The target is a MalT-like TPR region domain-containing protein from Pentapetalae: MNIRVYCSRAMGDSAAAINYFEESVEFLTKLPTDDLEITHALSVSLNKIGDLKYYDGDLQAARSYYLRLLGVRRDVIKNNSGVASQVIDIAVSLAKVADVDRILGKDDEAINGFQEAIKLLRVTISEIQRS

The starting design is a 92-residue minibinder: DDDGELSGESQEQLLSMLQELYRVYERRLKNERALARVRRRLRRYRREGGDDEEDEEVEEELEEQIEELEEILDEGKEDDGEFVAKARRFFS

The two are predicted to dock like this:
């Protein structure tokens, strides 16, 4: 664990943590997008920024980061059917966007997002149980 | 999210939680839309209505409906907020 990152989060300085993850995103975005380790690290950083913005009350920013997260996760499986964990990650990302949309009063978008997330989970869980 | 893979029980729990969150939200929207409709009827009635006893009875009926919907939404607000907070901790 990086001591500087841990200390920033432990002291409750969300601005420093956000800046750290934003610099990480900027760096990772310049690297090959077909590398799963890079894509995974990018997803983690986008998710953490989104959560930090959400709890800070900056819902428009949270929405933007969660949408980028969703895009990254969809790109991982766009050329294959994806494994269950990857589909579940997409469903979680969709649910986070929908929750922000709900708070923002974007009701049509929120309903559609929840419906899509639920559908993905139902289909994926059903496929696992048939295996 | 330890290793990025959920167990079968956790997957079912996630699905159940999202379904309930969606159901709670959809019900709230339905009640909010009903409240908006009744408020619009009351405003229209007050603009066009007279002062006779039948008009006052209708106005009181609409006001009672508004109070009932406001109470439902207010009660649900606290429960919905607590549930949303629990749900966010689960998939954070």
């Amino acid at each position: 664990m990086n001591i500087r990152v841990y200390c920033s989060r432990a002291m409750g300085d969300s601005a420093a943590a956000i800046n750290y993850f934003e610099e990480s995103v900027e760096f990772l975005t310049k690297l090959p997008t077909d590398d799963l380790e890079i894509t995974h690290a990018l997803s983690v950083s986008l998710n953490k920024i989104g959560d930090l913005k959400y709890y800070d009350g900056d819902l428009q920013a949270a929405r933007s980061y969660y949408l980028r997260l969703l895009g990254v996760r969809r790109d991982v499986i766009k050329n294959n059917s994806g494994v269950a964990s990857q589909v579940i990650d997409i469903a979680v990302s969709l649910a986070k966007v929908a929750d922000v949309d709900r708070i923002l009063g974007k009701d049509d978008e929120a309903i559609n997002g929840f419906q899509e997330a639920i559908k993905l989970l139902r289909v994926t869980i059903s496929e696992i149980q048939r295996s | 999210d330890d290793d990025g893979e959920l167990s079968g029980e956790s997957q079912e729990q996630l699905l159940s939680m999202l379904q309930e969150l969606y159901r709670v939200y959809e019900r709230r929207l339905k009640n909010e839309r009903a409240l908006a409709r009744v408020r619009r009827r009351l405003r229209r009635y007050r603009r066009e209505g007279g002062d006779d006893e039948e008009d006052e009875e209708v106005e009181e009926e609409l006001e009672e409906q508004i109070e009932e919907l406001e109470e439902i939404l207010d009660e649900g607000k606290e429960d919905d907020g607590e549930f949303v907070a629990k749900a966010r901790r689960f998939f954070s």

The site is a helical surface where the target's I88, V92, A95, I111, F114, I118, L121 and I125 lie among charged residues such as K96, D99, R102 and D107. The binder's first helix makes most of the initial contacts. Structures and the effects of each edit are computed, not measured. Every candidate modifies the working design, the best so far, and edits always refer to the binder.

The first candidate combines L6F, L15D and S92K. L15 packs against the target's I118, L121, R122 and I125, while L6 and S92 only graze the surface. In silico, these edits should lower affinity sharply. No reliable complex emerges, plausibly because aspartate brings a charge into a hydrophobic patch.

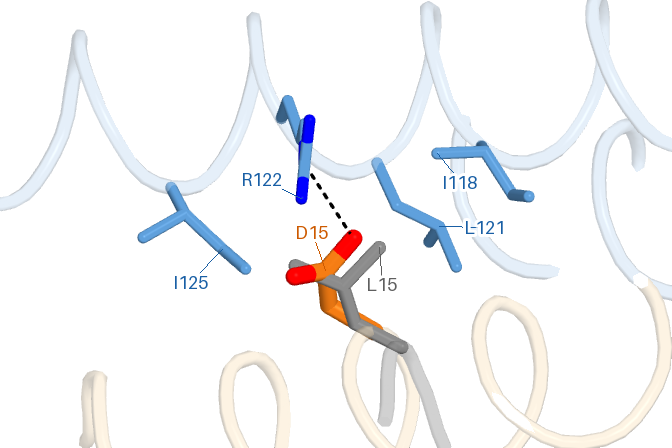
L15D beside the target's I118, L121, R122 and I125, with the old side chain gray, the new one orange and target residues blue. These views use one predicted model apiece and draw its polar contacts as dashes; a bond that most other predictions lack is treated as absent in the text.

E70D shortens a second-helix residue with no stable target contact. It is expected to raise affinity, and it enters the working design. D70 has no stable contact either, and although binder Y25 gains packing against the target's D107, the contacts offer no clear explanation.

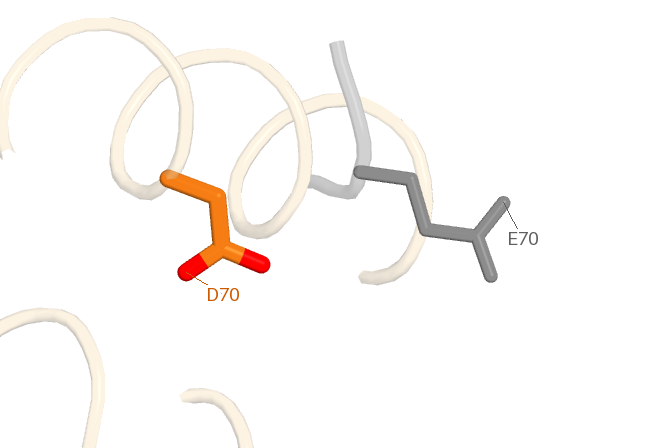
E70D, with the old binder overlaid on the new pose and no target residue near enough to draw.

R39E and F91S alter an arginine away from the interface and a ring resting on the target's V92, A95 and K96. The prediction is a regression from the working design. S91 only brushes V92 and K96, so lost packing is a likely contributor.

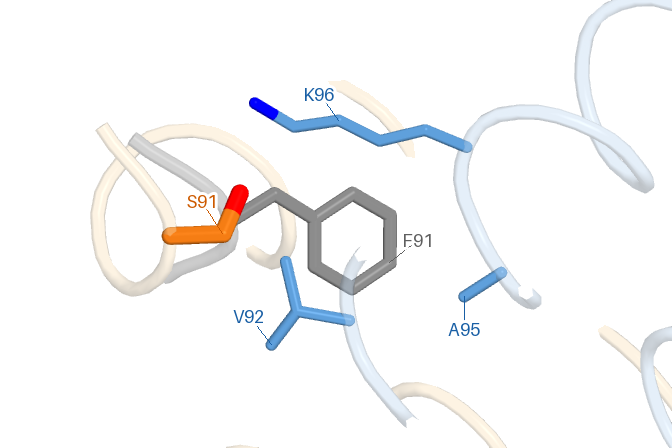
F91S with the target's V92, A95 and K96.

L6Y, L15Y and Y25Q change the same two leucines as the first candidate, along with a tyrosine that lies across the target's R102, A110, I111 and F114 and hydrogen-bonds to D107. Set against the working design, modelled binding is far inferior, with no dependable pose. Tyrosine may be too bulky at 15, and glutamine lacks the ring's broad face at 25.

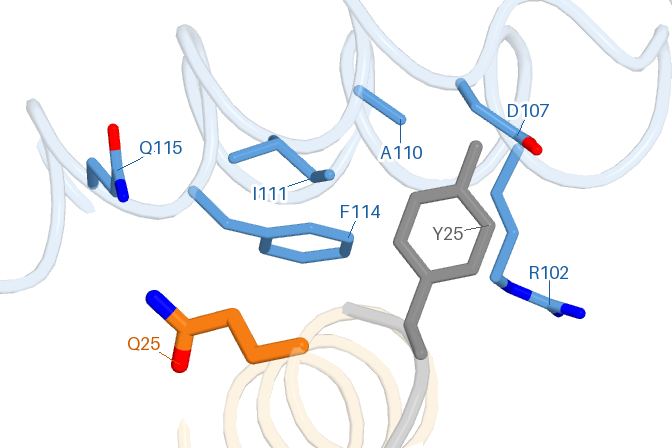
Y25Q with the target's R102, D107, A110, I111 and F114.

Y22D replaces a ring that packs against the target's I111, F114, Q115 and I118 and hydrogen-bonds to Q115. The computed consequence is a large loss of binding, with no settled complex. Aspartate probably covers too little of this mostly nonpolar surface and is costly to bury.

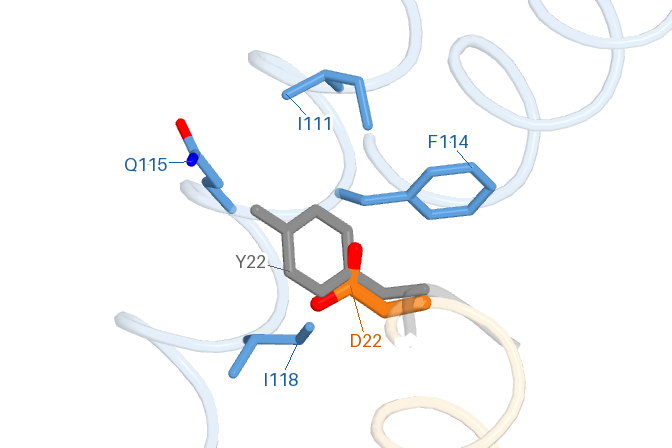
Y22D, overlaid on the earlier pose, with the target's I111, F114, Q115 and I118.

Q11L, K77F and D80A come together. Q11 touches the target's I88 and I125, while the other two make no lasting contact. The predicted effect is stronger binding, and all three are carried forward. In a shifted pose, L11 reaches the target's A84, V87, I88, T124 and I125, and F77 meets A95, D99, R102 and F114. A80 stays clear. Added hydrophobic packing from both helices could explain the gain, though no edit is isolated.

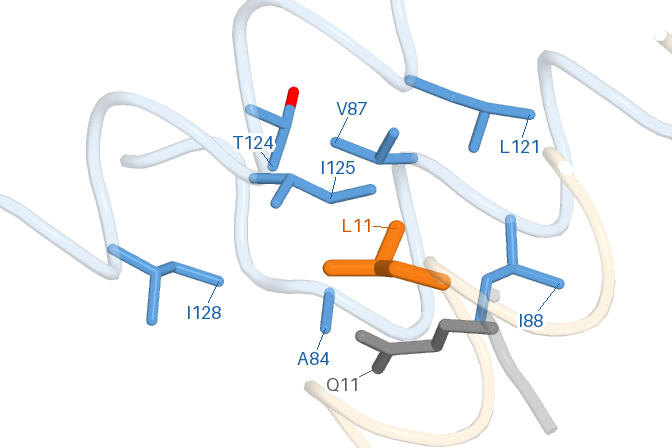
Q11L among the target's A84, V87, I88, T124 and I125.

The next edits are L73D, E78K and R88N. L73 packs against the target's R102, E78 skims R4 and Y55, and R88 now forms a salt bridge with D89. In silico, the combination should lower affinity greatly. D73 pairs with R102 and N88 hydrogen-bonds to the target's N47, D51 and K96, but the pose moves and L11 loses the target's A84 and V87. The new polar bonds apparently fail to compensate.

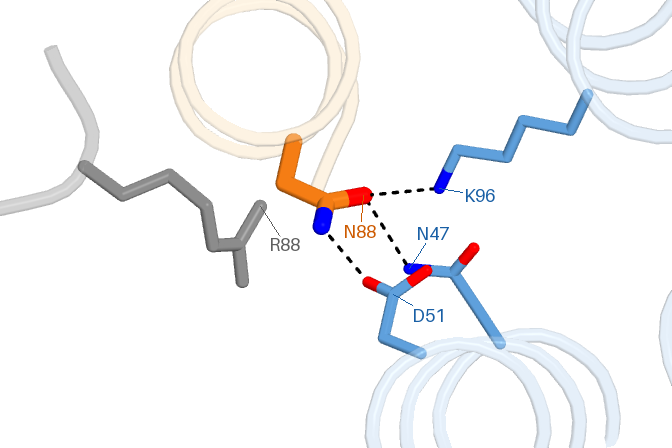
R88N, with the old binder overlaid on the new pose, beside the target's N47, D51 and K96.

Y25R, D70N and F77H alter both rings lying against the target's R102 and F114, plus an aspartate at the fringe of R102. They are expected to reduce affinity severely. No convincing pose remains, perhaps because R25 brings like charge toward R102 while H77 offers less hydrophobic surface.

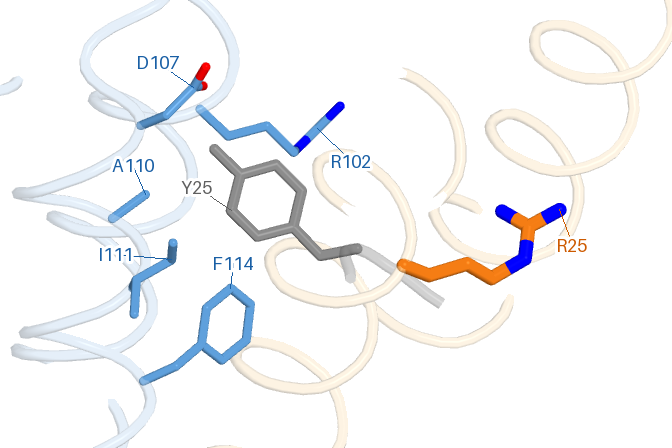
Y25R, overlaid on the earlier pose, with the target's R102, D107 and F114.

L14I, Y25F and E78L involve a leucine touching the target's I88, V92 and L121, the tyrosine bonded to D107, and a peripheral glutamate. The modelled result is a step back. I14 retains only L121, and F25 packs broadly but lacks the hydroxyl needed for the hydrogen bond. Either loss could be responsible.

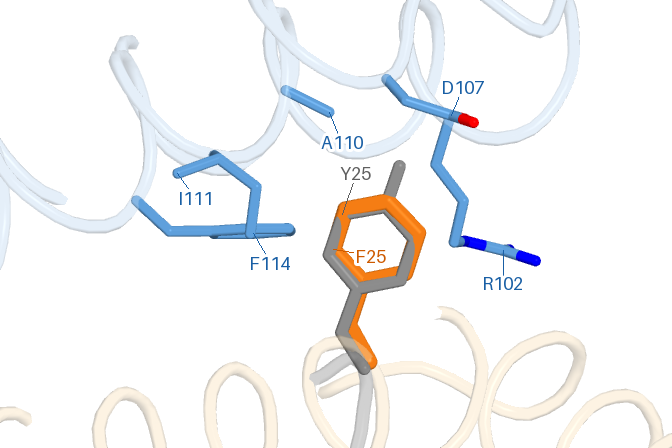
Y25F with the target's R102, D107, A110, I111 and F114.

G81H and V84A change a glycine without steady contact and a valine against the target's I88 and V92. Predicted binding is superior to that of the working design, which takes up both edits. H81 packs against the target's A95 and K96, while binder A84 keeps V92. The histidine may fill space that glycine leaves empty, though the smaller neighbor could also help.

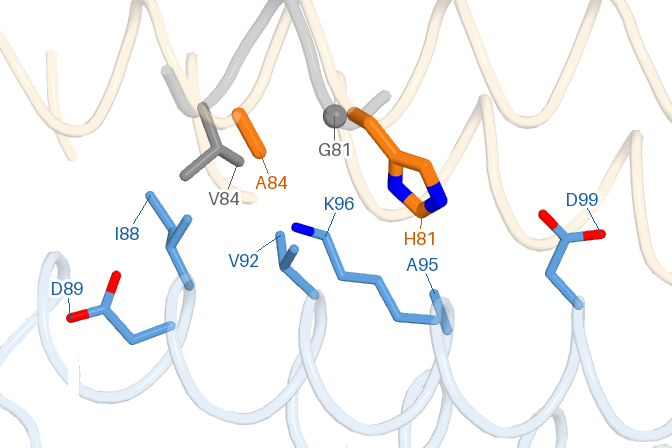
G81H and V84A with the target's I88, V92, A95 and K96.

L14V, L15G and Y25L shrink three side chains that together span the target from I88 and I125 to R102. The computed consequence is a steep loss of binding. No trustworthy complex forms, presumably because so much first-helix packing disappears at once.

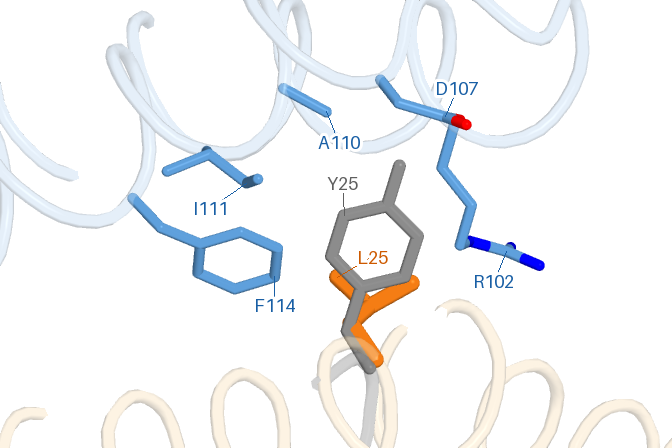
Y25L, overlaid on the earlier pose, with the target's R102, D107 and F114.

Y22D returns with A84M, changing the ring on the target's I111, F114, Q115 and I118 and the alanine against V92. The expected effect is weaker binding. This time a pose forms, although displaced: M84 reaches V92 and K96, but D22 keeps only I118. As before, aspartate seems a poor substitute for the ring.

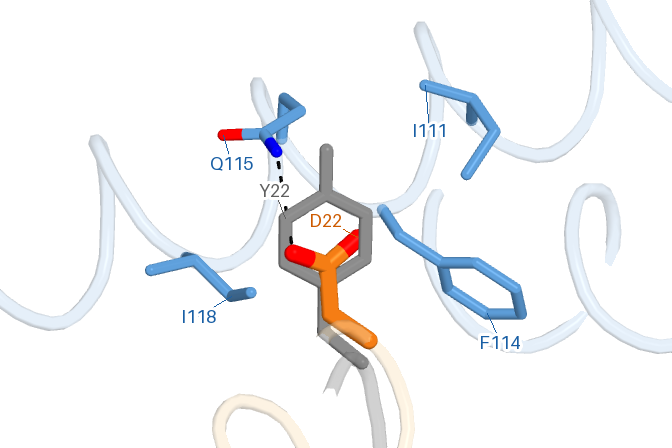
Y22D with the target's I111, F114, Q115 and I118.

L11R, Y25F and L29F alter the leucine among the target's A84, V87, I88 and I125, the tyrosine bonded to D107, and a leucine against D107 and I111. In silico, they should lower affinity drastically, and no reliable pose appears. An earlier candidate keeps its pose with Y25F, so suspicion falls on buried charge at 11 or crowding at 29.

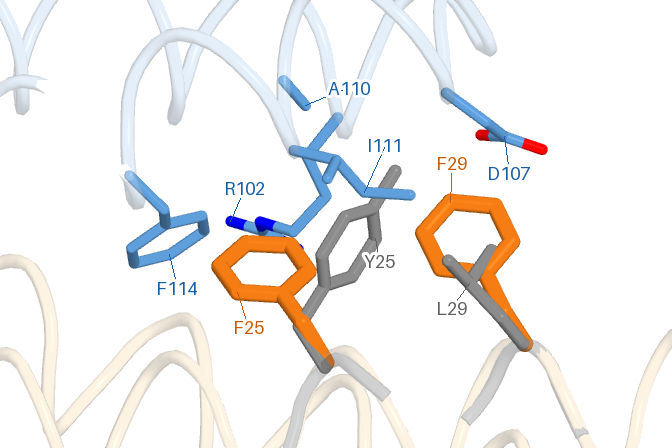
Y25F and L29F, overlaid on the earlier pose, with the target's D107, I111 and F114.

L73A and F91S trim side chains resting on the target's R102 and S85, respectively. The pair is expected to lower affinity. Neither replacement holds a contact, which suggests that packing at the rim also contributes.

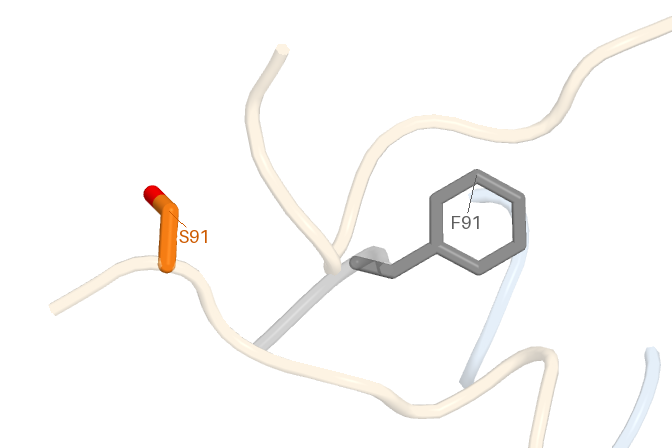
F91S, with the old binder overlaid on the new pose and no target residue within drawing range.

F77N and R88E replace the ring against the target's A95, D99, R102 and F114 and the arginine paired with D89. The prediction is a decline from the working design. N77 hydrogen-bonds to D99 but gives up the other three residues, and E88 loses the salt bridge. One hydrogen bond evidently cannot offset both losses.

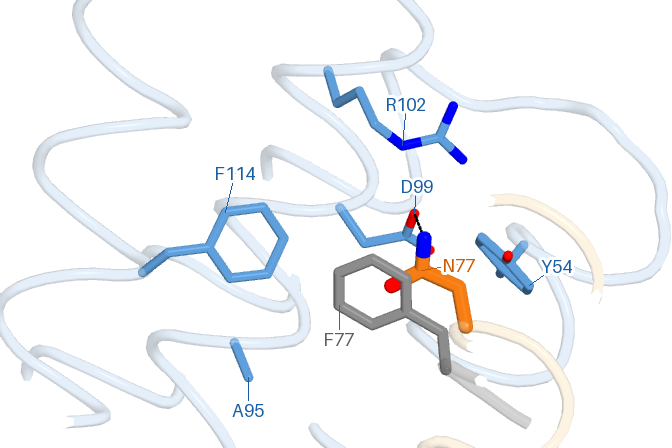
F77N with the target's A95, D99, R102 and F114.

L11F, Y25G and R88Q change the leucine beside the target's I88 and I125, the tyrosine over F114, and the partner of D89. Against the working design, modelled binding is far poorer, with no credible pose. Glycine removes the ring's packing and may destabilize the helix, though the other edits could share the blame.

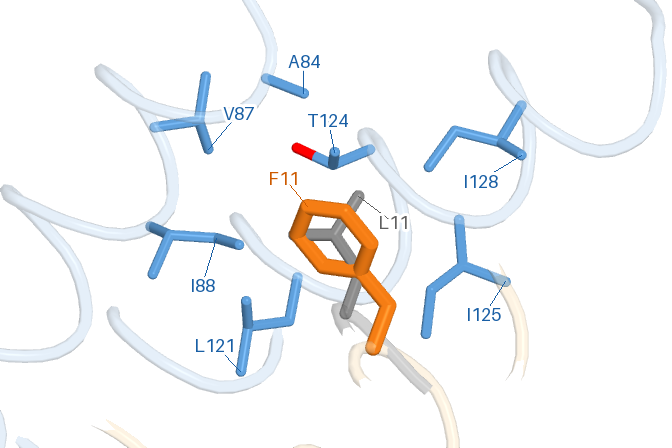
L11F among the target's A84, V87, I88, T124 and I125.

The best design carries Q11L, E70D, K77F, D80A, G81H and V84A, and is predicted to bind far better than the start, through a confidently modelled interface: DDDGELSGESLEQLLSMLQELYRVYERRLKNERALARVRRRLRRYRREGGDDEEDEEVEEELEEQIEELDEILDEGFEDAHEFAAKARRFFS

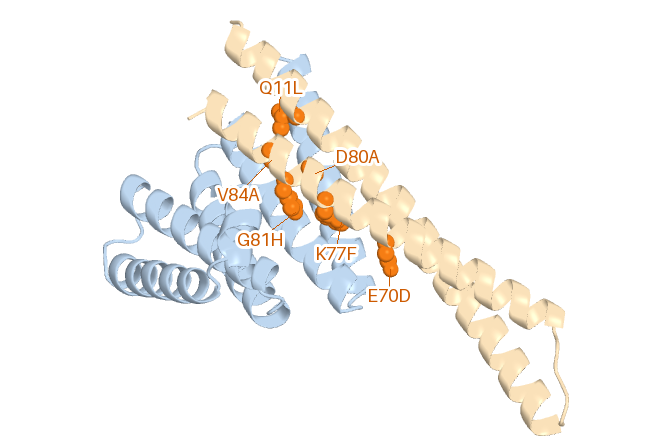
The final complex, with the target pale blue, the binder pale orange and side chains differing from the start as orange spheres.

For this target, the predictions favor a hydrophobic stripe along the binder's first helix. Leucines at 11, 14 and 15 cover the target's I88, L121 and I125, while tyrosines at 22 and 25 flank F114 and hydrogen-bond to Q115 and D107. On the second helix they favor phenylalanine at 77 near the target's A95 and F114, histidine at 81 with alanine at 84, arginine at 88 opposite D89, and nonpolar bulk at 73 and 91. Aspartate is preferred over glutamate at 70, for unclear reasons. The predictions disfavor charge within the stripe, smaller side chains in place of the contacting rings, and polar bonds gained at the expense of packing. Only positions 22 and 70 are tested alone, so the other preferences are inferences from combined edits.